The target is a DUF5667 domain-containing protein from Candidatus Kerfeldbacteria.

Target sequence: MKKFIYPFLAFFVVLYLLFSYNEATKDDQGKVLSYSTTAEEKVLTPEELNQQYEEAIQGVANVMTALTAPVDSKSAISERLSAIKQLEETILEQKVPAQYQNLHLKLISLLADLQNPLVIQNSSSSPDYQIDFNTVKEGIDNLKTEYPWLSTH

Starting nanobody, numbered sequentially rather than by an antibody scheme: QVQLQESGGGLVQAGGSLRLSCAASGRTDLIKVMAWFRQTPGKEREFVAAIVWITGRTLYADSVKGRLTISRGNAKNTVSLQMNVLKPDDTAVYYCAATTQYGSVNDIYWGQGTQVTVSS

All structures and effects on binding here are computed, and none has been tested experimentally.

We begin with I108L in the nanobody's CDR3, and predicted binding is weaker. The isoleucine rests against target N102, L105 and K106, whereas with leucine the model finds no reliable binding arrangement. The two side chains are the same size, so shape may matter here: isoleucine branches next to the backbone, leucine one carbon farther out. The starting sequence remains our working design.

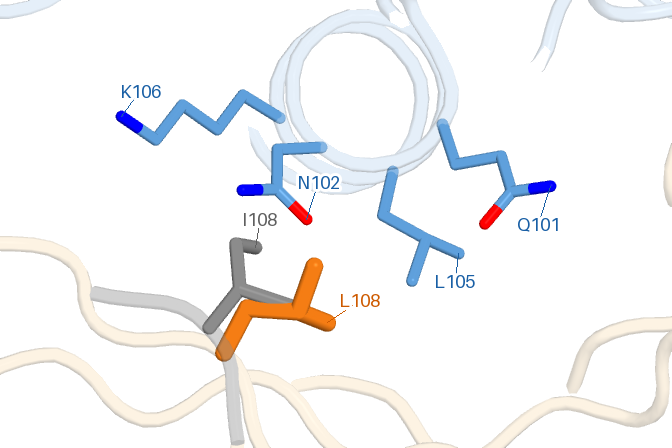
I108L beside target Q101, N102, L105 and K106, with the old side chain in gray, the new one in orange and target residues in blue. These views use one predicted model apiece and draw its polar contacts as dashes; the text counts only contacts that most of the models share.

Next comes V52A/A97V/G103A, and the modelled interaction gets much weaker. V52 in CDR2 lies against target A112, while A97 and G103 in CDR3 only graze target L105 and T135. The candidate has no dependable placement. Shrinking V52 may remove useful packing, but we cannot separate that from the other mutations.

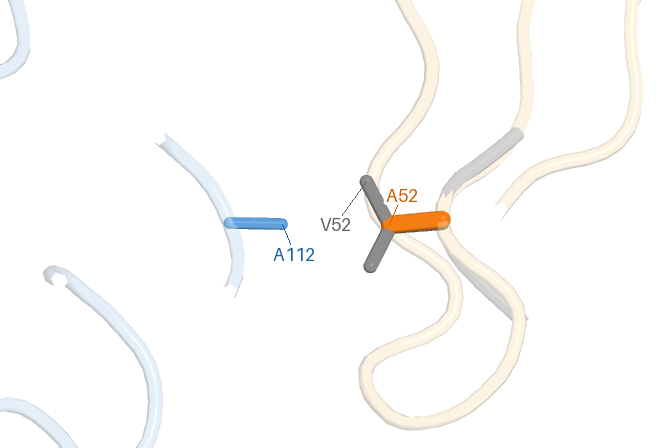
V52A near target A112, with the candidate laid onto the earlier design's pose.

With M34S/T55Y/N106K, predicted binding is stronger. In CDR2, tyrosine 55 packs against target N116, which threonine hardly reached. In CDR3, asparagine 106 touched only target K106. The lysine keeps that contact, adds a backbone hydrogen bond to it, reaches target S109 and L110, hydrogen bonds to S109 and forms a salt bridge with D113. Position 34 in CDR1 makes no lasting contact either way. The longer reach and complementary charge plausibly help, though no mutation is tested alone. This becomes the working design.

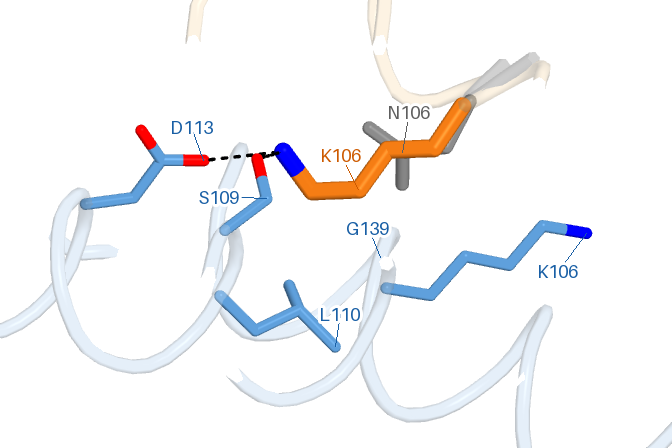
N106K with target K106, S109, L110, D113 and G139.

Now take R57I in CDR2, which makes predicted binding much weaker. The arginine forms a salt bridge with target E88 and a hydrogen bond with Q115. An isoleucine side chain can do neither, and the model cannot place this candidate with confidence. In this design, those polar links appear to be needed.

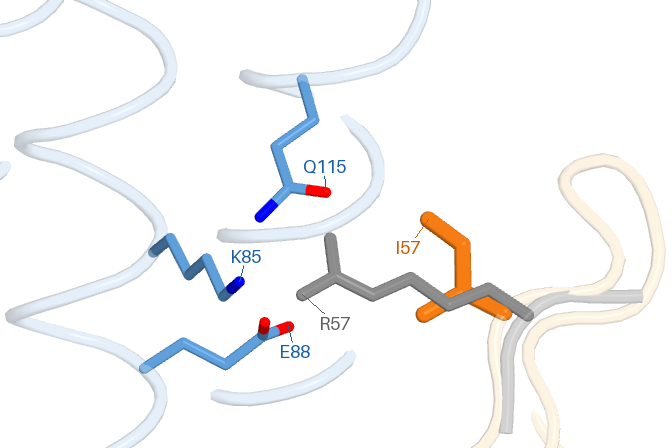
R57I near target K85, E88 and Q115, with the candidate laid onto the earlier design's pose.

The modelled interaction also gets much weaker with V33I. This CDR1 valine sits against target S109, and adding just one carbon leaves no convincing complex. There may be too little room with its present neighbors, but the contacts do not establish that.

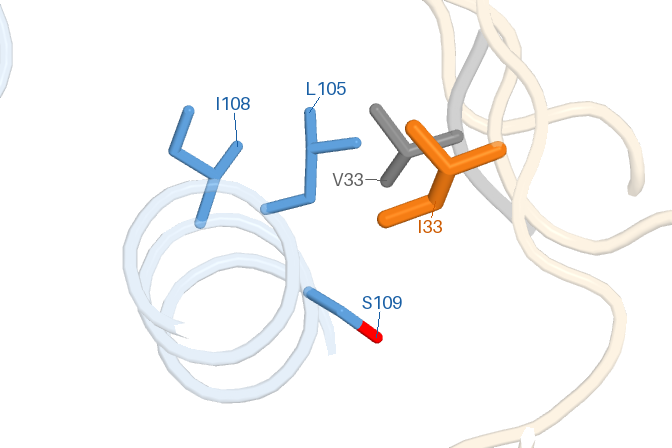
V33I with target L105, I108 and S109.

For V33I/V52L/I54G/T99E, predicted binding is stronger. Isoleucine 33 now packs against target L105, and leucine 52 keeps the contact with A112. Glycine 54 gives up only a faint touch on target N116. In CDR3, threonine 99 lay against target L105 and S109; glutamate keeps L105 and hydrogen bonds to the serine's side of the interface at S109. Meanwhile, framework residues F37 and W110 lose target L105, and F37 picks up H104. So V33I, unfavorable alone, is accommodated in company, perhaps through repacking around L105. We carry all four mutations forward without crediting any one.

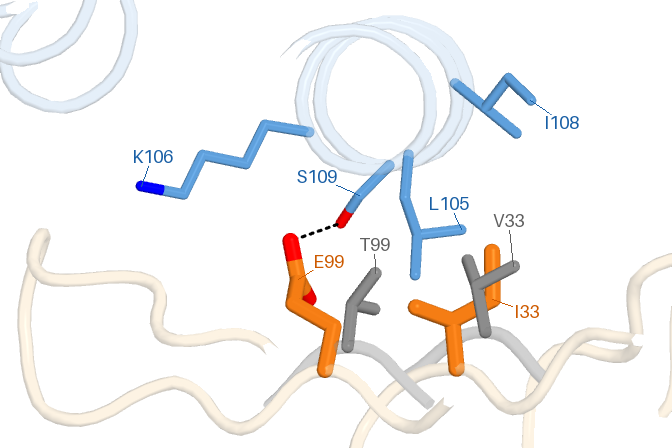
T99E and V33I with target L105, K106, I108 and S109.

S104T, in CDR3, gives weaker predicted binding. The serine packs against target E138 and hydrogen bonds to N142 through both backbone and side chain. Threonine keeps the packing but loses those bonds. It still has a hydroxyl, so its extra methyl probably disturbs the local geometry.

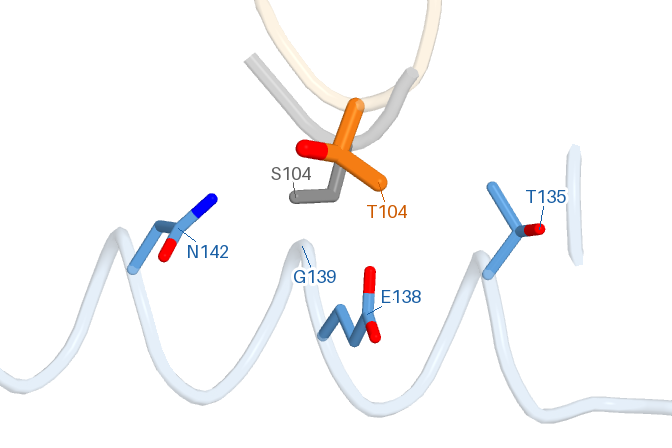
S104T with target T135, E138, G139 and N142.

We return to the nanobody's position 108 with I108V, and predicted binding is essentially unchanged. Valine covers the same target residues, N102, L105 and K106. Set beside the leucine result, this suggests that branching near the backbone matters more than size. The working design keeps isoleucine.

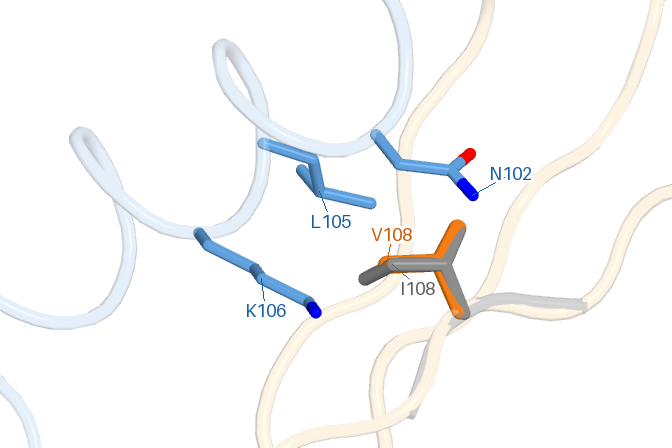
I108V with target N102, L105 and K106.

R57I comes up again, and this time the modelled interaction gets much stronger. Here the arginine still binds target E88 and Q115, but it also sits close to the positively charged K85. Isoleucine removes that like-charge pairing and packs against target Q115 and N116. Distant contacts shift too: nanobody K32 gains a hydrogen bond to target S109, and framework E44 settles against K95 and V96. Nanobody I33 loses target L105, and S104 loses its E138 packing and backbone bond to N142.

Why the reversal? The two backgrounds differ only by V33I/V52L/I54G/T99E, which may allow a seating in which nonpolar packing is worth more than the salt bridge. R57I joins the working design.

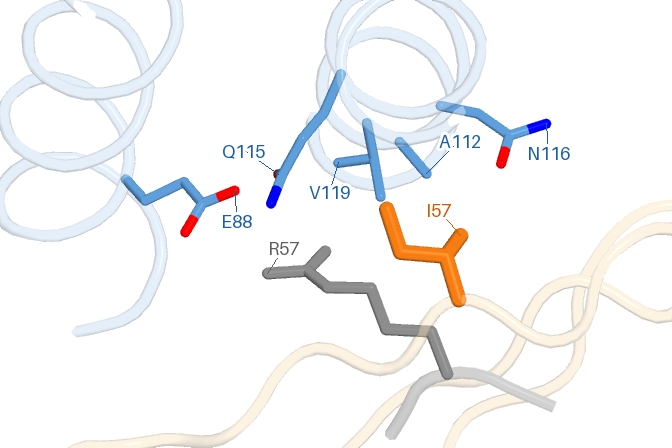
R57I with target E88, A112, Q115, N116 and V119.

Predicted binding is much weaker for A50T/Y55L/S104Y/I108L, with no trustworthy placement. Nanobody A50, in CDR2, and S104 only brush target I108 and N142, and both grow larger. Y55 gives up the ring that lies against target N116 and I120. I108L was already unfavorable alone in the starting design, so it is a suspect, but the others may contribute.

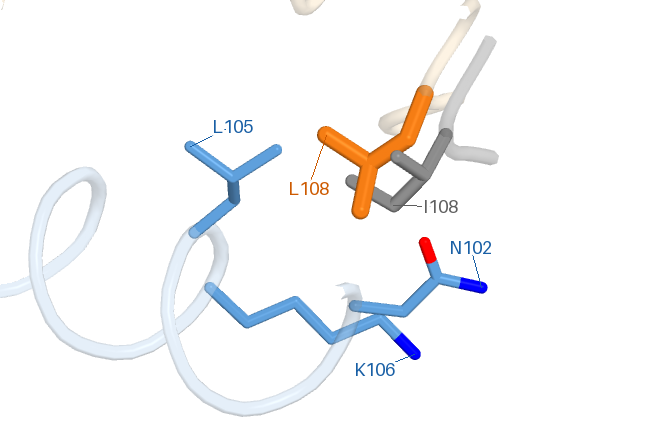
I108L with target N102, L105 and K106.

A98S, in CDR3, leaves the modelled interaction about the same. Alanine and serine both just graze target L105, and the hydroxyl finds no partner on the target. Nanobody K65 also comes near the like-charged target K85, with no evident net cost. We keep the alanine.

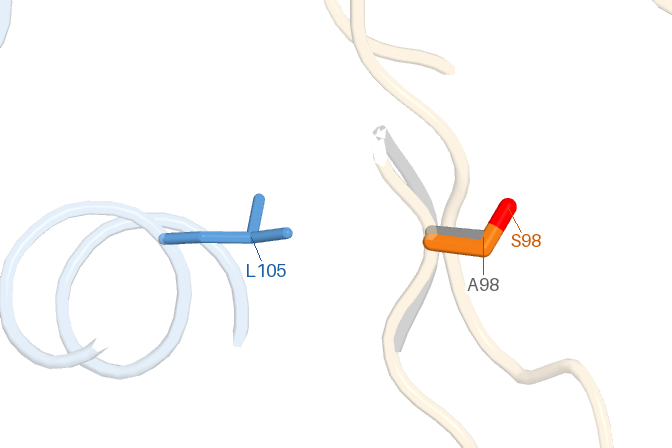
A98S beside target L105.

With A35F/I57H/A98R/K106W, the modelled interaction gets much weaker. Phenylalanine 35 in CDR1 turns a faint touch into packing against target L105 and I108. Nanobody K106, by now only loosely engaged, becomes a tryptophan lying against target K106, L110 and G139. Framework F37 and W110 regain L105. On the other hand, histidine 57 trades packing on target Q115 and N116 for a hydrogen bond to Q115, and arginine 98 finds no steady partner. Framework R45 loses its hydrogen bond to target Q101, and D62 loses its backbone bond and packing with E93. The added bulk may unseat the framework, so more packing need not mean a better predicted fit.

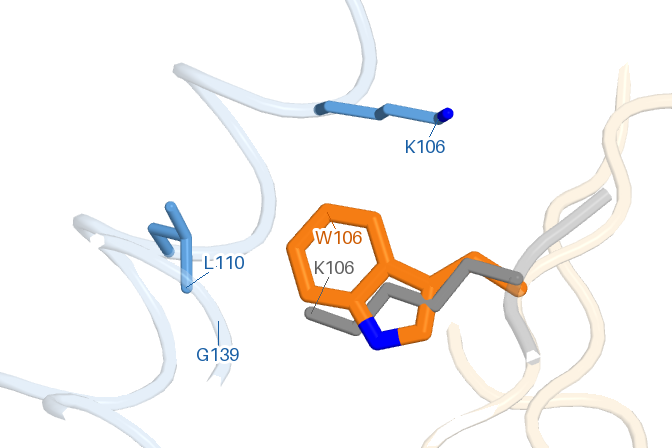
K106W with target K106, L110 and G139.

Y55H/L59I/E99N/I108F makes predicted binding much weaker. The mutations shrink the ring facing target N116 and I120, reshape a lightly engaged CDR2 leucine, shorten the residue that hydrogen bonds to target S109, and put a large ring against N102, L105 and K106. With no credible complex to inspect, we cannot say which matters most.

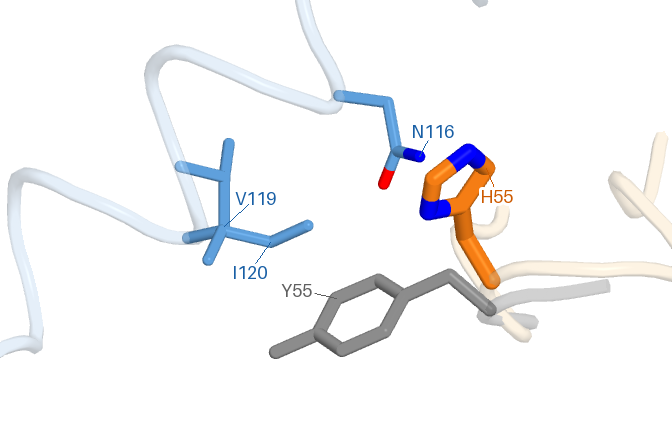
Y55H near target N116, V119 and I120, with the candidate laid onto the earlier design's pose.

For L52I/I57V/A98L/S104R, predicted binding is again much weaker, and the model settles on no reliable arrangement. Nanobody L52 and I57 together cover target A112, Q115 and N116, so reshaping one and shortening the other may loosen that patch. Positions 98 and 104, which scarcely reach target L105 and N142, receive much larger side chains that could also interfere.

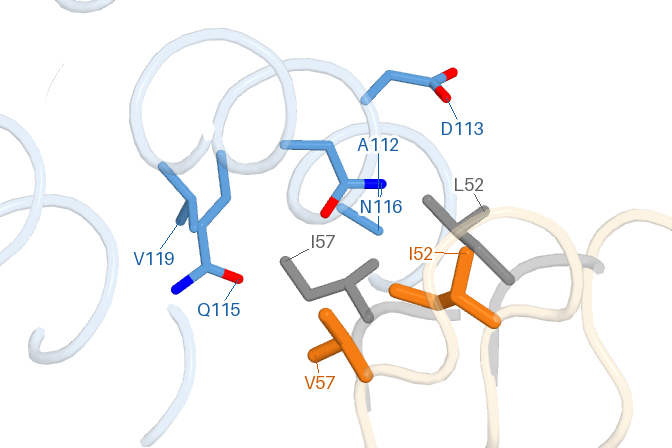
L52I and I57V with target A112, D113, Q115, N116 and V119.

The modelled interaction gets much weaker with L52V/Y55G/E99L/K106P. Valine 52 keeps target A112 but loses N116, and glycine 55 leaves both N116 and I120. Leucine 99 packs against target L105, K106 and S109 but cannot make glutamate's hydrogen bond, while proline 106 rests on target K106. Nanobody I33 gains target I108, and F37 gains V96 and L105. However, E44 leaves target K95 and V96, and D62 loses its backbone bond to E93. The new nonpolar contacts apparently cannot make up for what is lost.

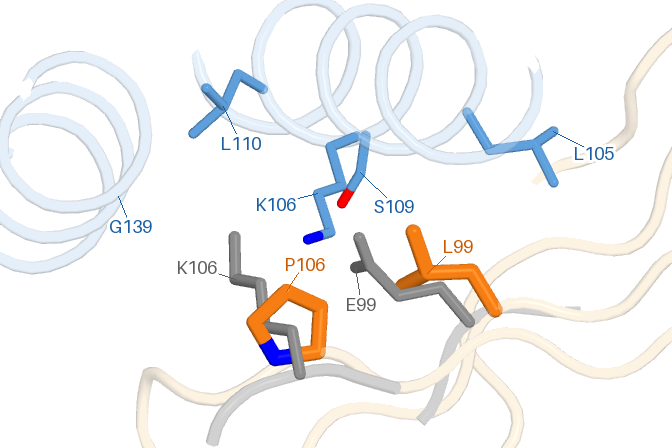
E99L and K106P with target L105, K106, S109, L110 and G139.

The best design overall is therefore the working design that took up R57I. It carries V33I/M34S/V52L/I54G/T55Y/R57I/T99E/N106K, its interface is modelled with confidence, and its predicted binding is much stronger than at the start.

Its sequence is: QVQLQESGGGLVQAGGSLRLSCAASGRTDLIKISAWFRQTPGKEREFVAAILWGYGITLYADSVKGRLTISRGNAKNTVSLQMNVLKPDDTAVYYCAAETQYGSVKDIYWGQGTQVTVSS

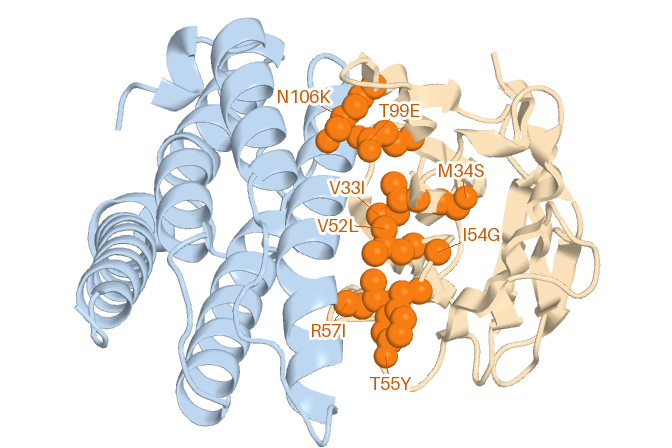
The whole final complex, with the target in pale blue, the nanobody in pale orange and side chains that differ from the start as orange spheres.

So what does this target want from a binder? Along the helical surface formed by target A112, Q115, N116 and I120, the predictions favor CDR2 packing from leucine at 52, tyrosine at 55 and isoleucine at 57. That isoleucine pays off only after the mutations at 33, 52, 54 and 99; before them, arginine is preferred.

Around target S109 and D113, the favored design offers polar partners: K32 engages both, E99 hydrogen bonds to S109, and I33 packs against it. Facing target N102, L105 and K106, nanobody position 108 does best with isoleucine or valine.

The framework also carries much of the modelled interface. Its aromatic residues F37, F47 and W110 cover target H104, L92, I108 and Q101. Nanobody K43 and E46 pair with the opposite charges of target E41 and K95, and R45 hydrogen bonds to V96 and Q101. These positions were never mutated, so their role is inferred from contacts alone.

The predictions argue against leucine at nanobody position 108 and, where serine bonds to target N142, threonine at 104. They also disfavor combinations that strip the CDR2 patch or add bulk at lightly engaged positions. Above all, they favor judging each mutation in its current background, since the same substitution can weaken one modelled complex and strengthen another.